Biochemist: The target is the flagellar FliJ protein from Cohaesibacter celericrescens.

Target sequence: MSDRLKKTRLLLRAQEHLQKNAQRAVTQMKTQLDQLRQKEKTLLLLMSEGDPMLVNSLMHSHTKQIKRVSQDRKKIDAALQEMKEQTRKHGVSMEIVKRLISVQEEAQAKMQEKKDQLELIDQSVQKNQSF

Starting binder sequence: KKKKKKKIKKKIKKNKKKVKKLLKLLKGVDPNIKKKIKILILMIPQMQILRLLPILLLIEDDDDDDSDDSDDDSDEIFKSILEELEELQKKLKG

In silico complex, binder last:
């Protein structure tokens, strides 16, 4: 039981560390998505509101960049959604492990109380026999 | 009990396939963005392993004991935890 409780507590610590890193990962993916959205907006503005002579000469390059940015945005958004789902599932698992630890700690405390009571009785018997 | 261990191993294989698909999806993404996102996606298998590891530890401690009388409460608690995890996974998926 003590070894199982130690392993479960270590597992929870690992889960908590990974949950914090997963939340940071979601934030980082959102930042990358926002940067790609801004880049897409900037390229669209350059094509619609820029100097017609310059826009015409750069049209192929800007169209290629917009296509690549849009593809990258879709790919990263798919990864973000999966990371969000895994982070949510991980949080639920952490709550279950916390309940397991609480149950194991209660069982260990009851066993320790019984052990202490038996030890006090044994000490009392030994003192009476000495006399 | 062997059936529940096989179910867990199948879930791990399914998740590994999802991660592999996500890593393939990042092929062709800008290398700087790809490098950052790849490291983050590789956390998903670790999260799944840590999510399923408590179940595997409980199975390994109590499996193959066919004594019905002495360990019935332990088996029922373990079975209840596995059912709860499966039900929560269904709710999270929906």
């Amino acid at each position: 039981m003590s070894d199982r409780l130690k392993k479960t507590r270590l597992l929870l610590r690992a889960q908590e560390h990974l949950q914090k890193n997963a939340q940071r990962a979601v934030t980082q993916m959102k930042t990358q998505l926002d940067q790609l959205r801004q880049k897409e907006k900037t390229l669209l503005l350059l094509m619609s509101e820029g100097d017609p002579m310059l826009v015409n000469s750069l049209m192929h390059s800007h169209t290629k960049q917009i296509k690549r940015v849009s593809q990258d945005r879709k790919k990263i958004d798919a990864a973000l959604q999966e990371m969000k789902e895994q982070t949510r599932k991980h949080g639920v698992s952490m709550e279950i492990v916390k309940r397991l630890i609480s149950v194991q700690e209660e069982a260990q405390a009851k066993m320790q109380e019984k052990k202490d009571q038996l030890e006090l009785i044994d000490q009392s018997v030994q003192k009476n026999q000495s006399f | 009990k062997k059936k529940k261990k096989k179910k867990i191993k199948k879930k791990i294989k399914k998740n590994k396939k999802k991660v592999k698909k996500l890593l393939k999806l990042l092929k062709g993404v800008d290398p700087n963005i790809k490098k950052k996102i790849k490291i983050l996606i590789l956390m998903i298998p670790q999260m799944q392993i840590l999510r399923l590891l408590p179940i595997l530890l409980l199975i390994e401690d109590d499996d193959d004991d066919d004594s019905d009388d002495s360990d019935d409460d332990s088996d029922e608690i373990f079975k209840s935890i596995l059912e709860e995890l499966e039900e929560l996974q269904k709710k999270l998926k929906g």

All structures and binding effects discussed here are computed, not measured.

What does the binder mutation K27I do?

Structural biologist: Computed binding is essentially unchanged, so the starting design remains the current lead. This loop residue hydrogen-bonds to target K75 through the backbone both before and after, which may be why exchanging lysine for isoleucine matters little.

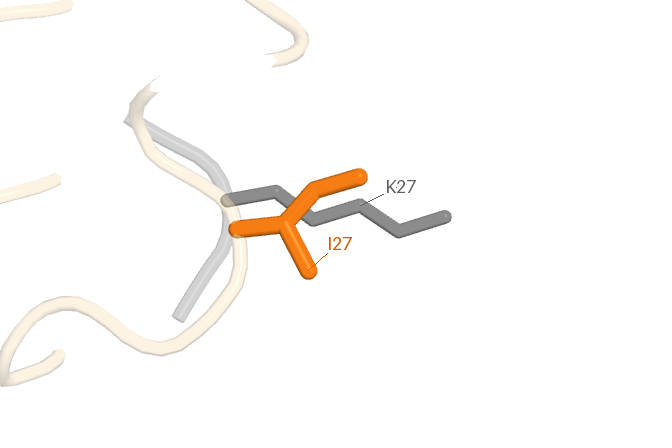
K27I, with the old side chain gray and the new one orange; target residues, blue in close-ups, are too distant to appear here. These views use one predicted model apiece and draw its polar contacts as dashes; the description keeps to bonds found in a majority of the models.

Biochemist: What about D30Y/L40Y/M47N?

Structural biologist: It ranks far worse and has no reliable pose. In the current lead, loop residue D30 makes a backbone hydrogen bond to target D72. On binder helix 2, L40 rests against target A25 and M29, and M47 against target L18, A22, Q86 and H90. Tyrosine may crowd position 40, and asparagine may be too short and polar at 47, but the effects can't be separated.

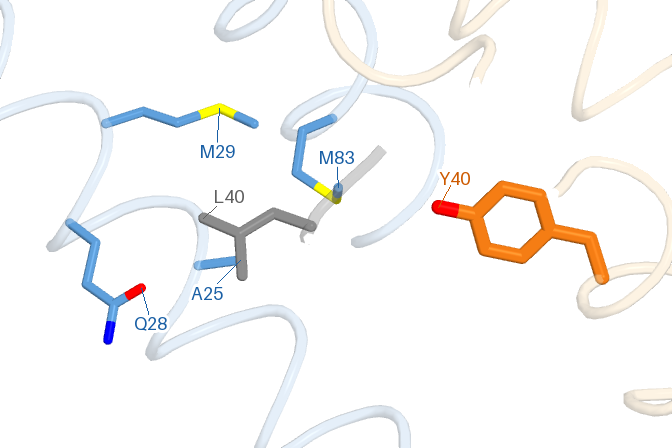
L40Y, overlaid on the earlier design's pose, with target A25, Q28, M29 and M83.

Biochemist: And D30H alone?

Structural biologist: That is predicted to bind worse. The backbone hydrogen bond to target D72 disappears, and histidine only grazes target R68 and D72. Aspartate may help shape the loop, and the contacts gained elsewhere apparently don't compensate.

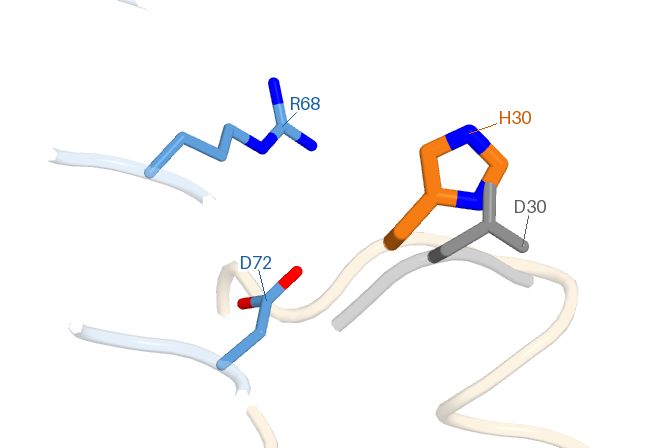
D30H beside target R68 and D72.

Biochemist: How does V29I/E84A compare?

Structural biologist: It ranks about level and isn't kept. In the loop, isoleucine lies against target D72 and K75 just as valine does. On binder helix 3, alanine gives up the salt bridge to target R99, suggesting that this pairing is dispensable, unless the mutations offset each other.

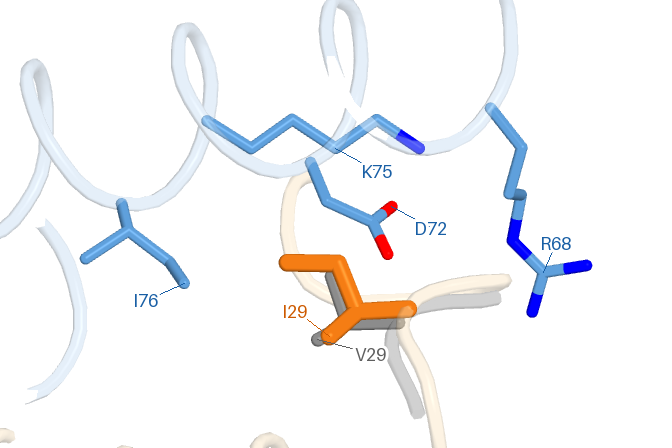
V29I with target R68, D72, K75 and I76.

Biochemist: What happens with L25I/R51I/L85I?

Structural biologist: Computed binding drops sharply, and the binder can't be placed with confidence. In the current lead, L25 on helix 1 meets target K75, and L85 on helix 3 meets target I96. R51 on helix 2 hydrogen-bonds to target Q86 and lies along K89 and S93. Isoleucine can't replace arginine's polar group, and its branching suits helices less than leucine's does, so any of these mutations could contribute.

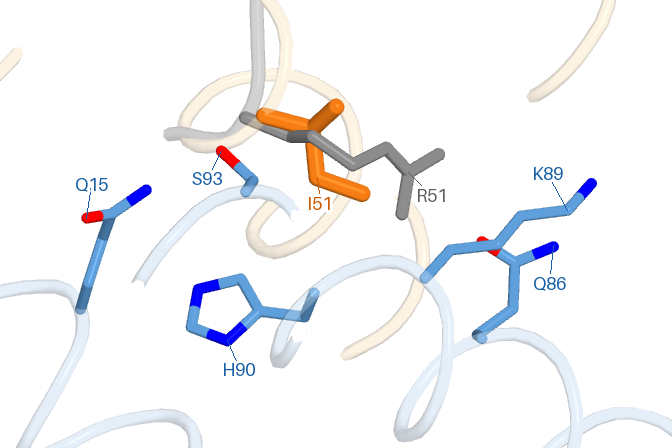
R51I with target Q86, K89, H90 and S93.

Biochemist: What comes of K27L/V29R?

Structural biologist: It is predicted to destabilize the complex greatly, leaving no dependable pose. Arginine puts a long, charged side chain where the loop's compact valine sits against target D72 and K75. Crowding or repulsion from K75 is plausible, though K27L may share the blame.

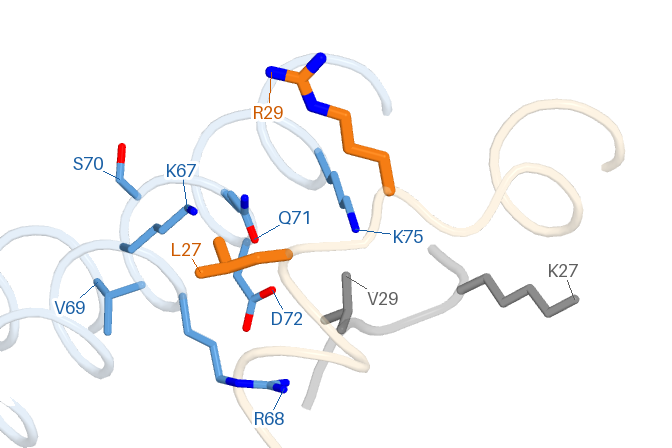
K27L/V29R, overlaid on the earlier design's pose, with target residues including R68, Q71, D72 and K75.

Biochemist: And M47H/L92R?

Structural biologist: This variant ranks far worse, and its placement is uncertain. Histidine is more rigid and polar than methionine and may fit poorly between target L18 and H90. On binder helix 3, L92 contacts target R88, K89 and V92, so an arginine there could meet like charges. Neither explanation is tested alone.

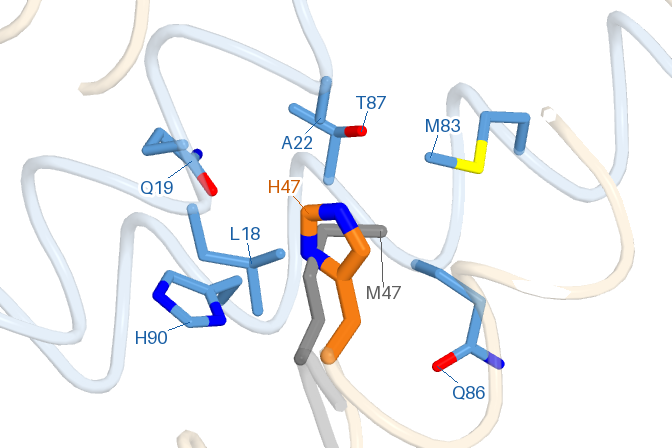
M47H among target L18, A22, M83, Q86 and H90.

Biochemist: How does G28E/I33T/D62E fare?

Structural biologist: Computed binding goes down, with no trustworthy pose to show why. In the current lead, loop residue G28 only brushes target D72 and K75, as D62 on helix 2 does target R4. Binder I33, early in that helix, sits against target L36 and I76. Threonine offers less hydrophobic surface and replacing glycine may restrict the loop, but no single cause is isolated.

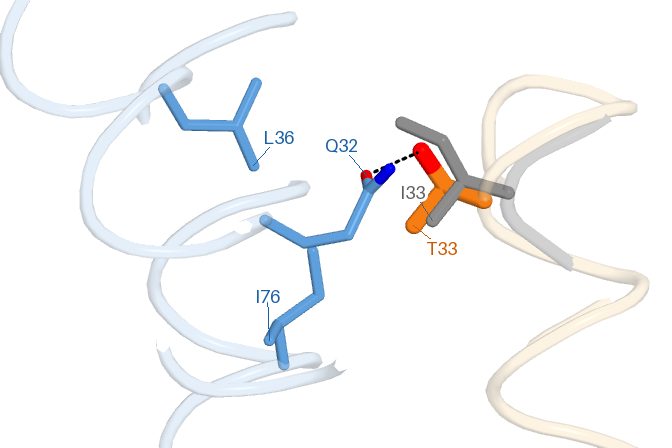
I33T with target Q32, L36 and I76.

Biochemist: What about G28Y/K93R?

Structural biologist: It is predicted to bind worse. Tyrosine skims target D72 and K75 much as glycine does, and position 93 on binder helix 3 has no lasting target contact either way. The contacts don't explain the loss; perhaps the loop prefers glycine's flexibility.

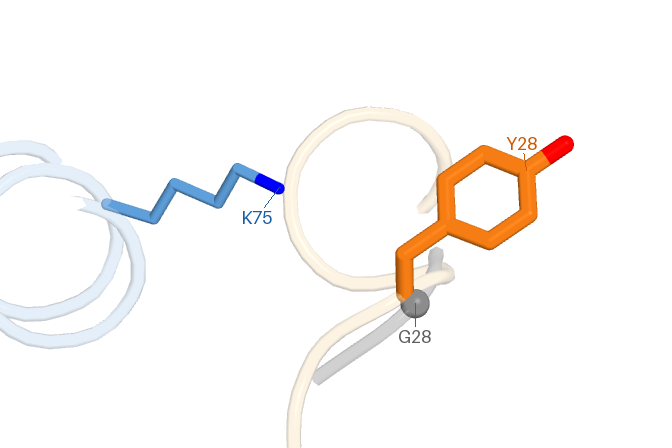
G28Y near target K75.

Biochemist: Where does V29Y/L58A/K91M rank?

Structural biologist: Far worse, and without a credible pose. Tyrosine may be too large for the spot beside target D72 and K75 that accepts valine or isoleucine. In the current lead, L58 on helix 2 hardly reaches target R4 and K91 on helix 3 has no regular target partner, although mutating them could affect the binder's fold.

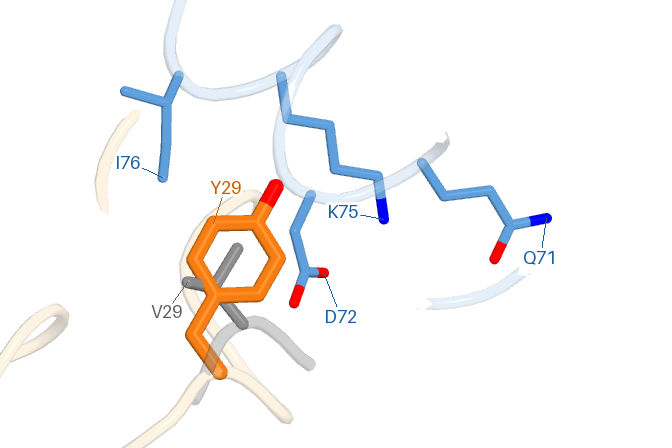
V29Y with target Q71, D72, K75 and I76.

Biochemist: What does K27L/I44K/L92N do?

Structural biologist: Computed binding falls steeply, and the arrangement of the complex is unresolved. I44 on binder helix 2 normally lies against target M83 and Q86, where partly burying a lysine could be costly. Asparagine also removes the hydrophobic side chain facing target V92, and the loop mutation may contribute. The starting design is still the current lead.

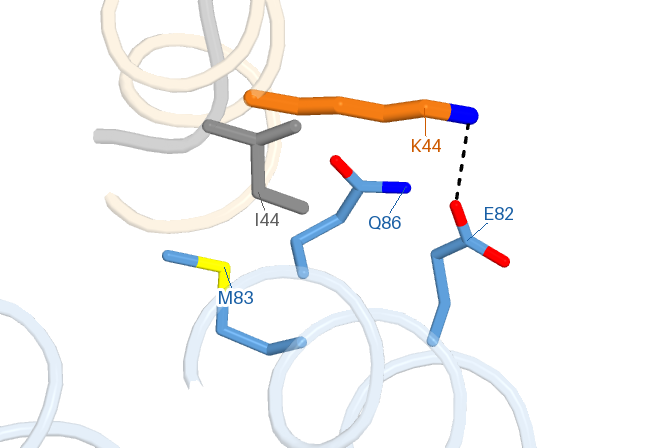
I44K with target E82, M83 and Q86.

Biochemist: And L85Y?

Structural biologist: It is predicted to bind better and becomes the current lead. Leucine at this helix 3 position touches target I96, whereas tyrosine has no consistent target contact in this variant. The gain belongs to this mutation, but the contacts don't account for it.

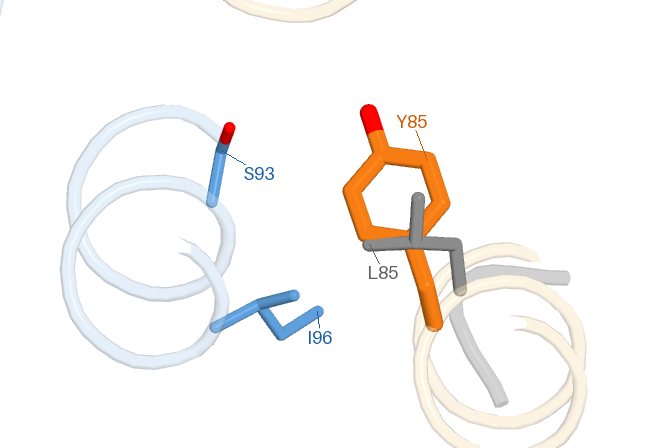
L85Y near target S93 and I96.

Biochemist: What happens on adding I33T/M43I/L58I?

Structural biologist: Computed binding goes up, and all three helix 2 mutations are carried forward. I43 keeps methionine's contacts with target N21 and A22 and also reaches L18. I58 lightly touches target I96 as well as L100. T33 loses isoleucine's packing against target L36 and I76, only grazing Q32 and I76. A better hydrophobic fit at 43 could outweigh that, but the credit can't be divided. I33T has now appeared in both a losing and a winning combination.

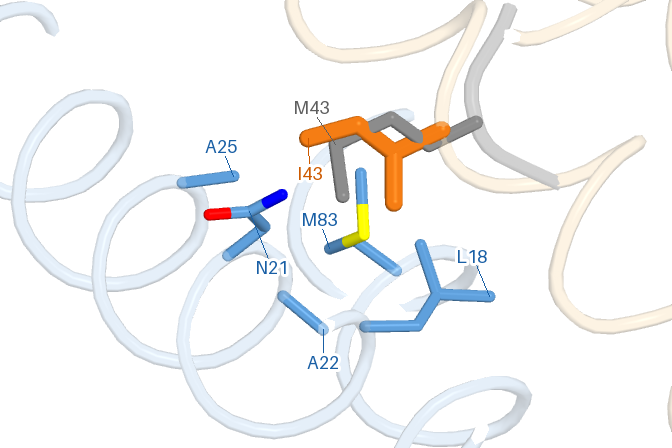
M43I with target L18, N21, A22, A25 and M83.

Biochemist: How about I37L/L92M?

Structural biologist: The pair is predicted to stabilize the complex and joins the current lead. On helix 2, L37 retains contact with target M29 and I76 but leaves Q32, which now packs against and hydrogen-bonds to binder T33. Leucine's different branching may let that polar pair settle. Position 92 has no persistent target contact just before or after this change, though an indirect effect remains possible.

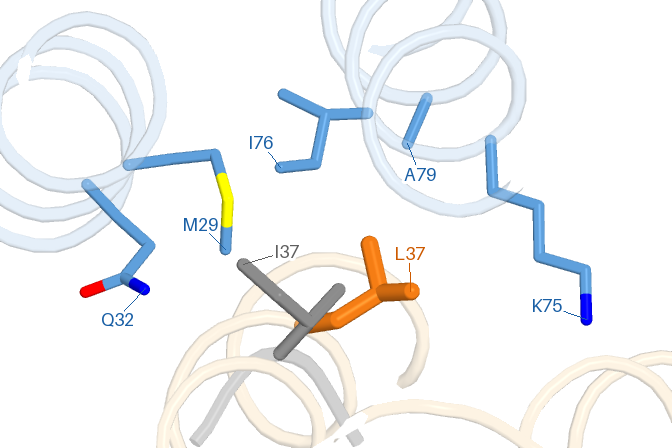
I37L with target M29, Q32, I76 and A79.

Biochemist: What does L53M/D71H do?

Structural biologist: It ranks far worse, so the current lead stands. Position 53 on helix 2 contacts target L11 with either side chain, and position 71 on helix 3 engages the target steadily with neither. These local contacts don't explain the drop. Elsewhere, hydrogen bonds from binder L25, D30 and T33 to target K75, D72 and Q32 are lost, suggesting a wider shift.

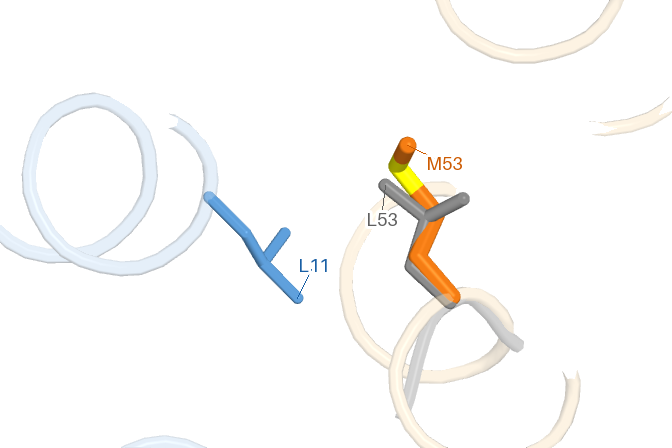
L53M beside target L11.

Biochemist: And L22R/K36R?

Structural biologist: Predicted binding stays about the same, and neither mutation is kept. On helix 1, R22 forms a salt bridge with target E82, where the current lead's leucine has no stable contact. On helix 2, R36 rests against target Q28, giving up lysine's packing and hydrogen bond with target Q32. The gain and loss may cancel.

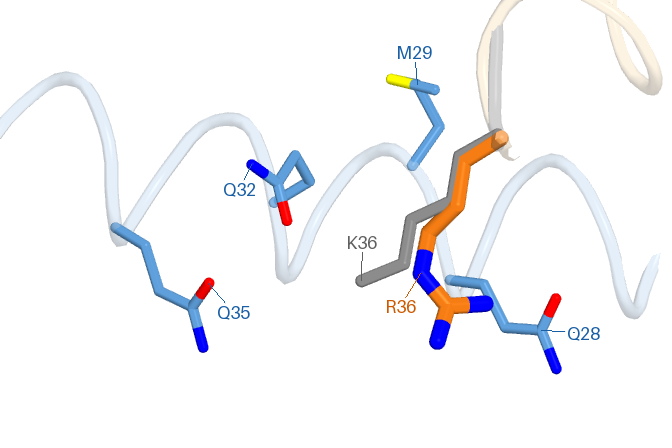
K36R with target Q28, M29, Q32 and Q35.

Biochemist: Which design is best overall?

Structural biologist: The one carrying I33T/I37L/M43I/L58I/L85Y/L92M. It is predicted to bind far better than the start, with a confidently modelled interface.

Final binder sequence: KKKKKKKIKKKIKKNKKKVKKLLKLLKGVDPNTKKKLKILILIIPQMQILRLLPILLIIEDDDDDDSDDSDDDSDEIFKSILEEYEELQKKMKG

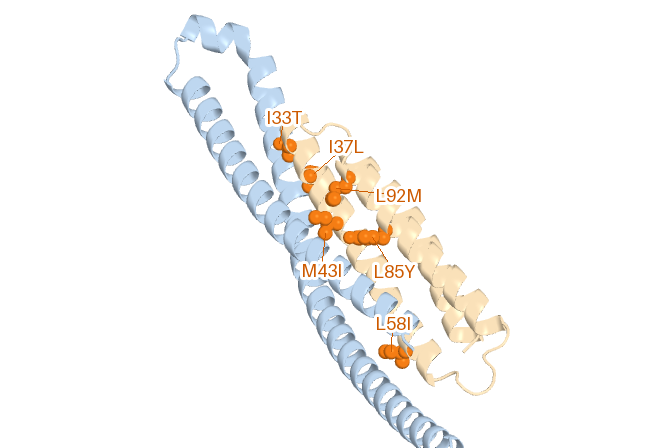
The whole final complex, with the target pale blue, the binder pale orange and the side chains that differ from the start as orange spheres.

Biochemist: So what does this target want from a binder?

Structural biologist: The predictions favor a long hydrophobic stripe on binder helix 2. L37 and L40 cover the region around target M29, I76 and A79. Binder I43, I44 and M47 cover target L18, M83 and Q86, while binder L50, L53 and P54 gather around target L11, and binder I58 meets target L100. Aliphatic side chains and methionine suit this stripe. On helix 3, tyrosine is favored at 85 and lies against target A14 in the final model; it is the only improvement isolated to one mutation.

Polar groups border the stripe. Binder T33 and K36 hydrogen-bond to target Q32, binder R51 does so to target Q86, and the binder's acidic D61 and D75 pair with target R4 and K7. The loop meets target D72 and K75 largely through backbone hydrogen bonds, and the predictions favor glycine at 28, valine or isoleucine at 29, and aspartate over histidine at 30.

They disfavor variants with bulky residues at 29 or 40, polar or charged ones at 44 or 47, isoleucine at 51, or the L53M/D71H pair. Those warnings all come from combined mutations, so each is tentative for any single position.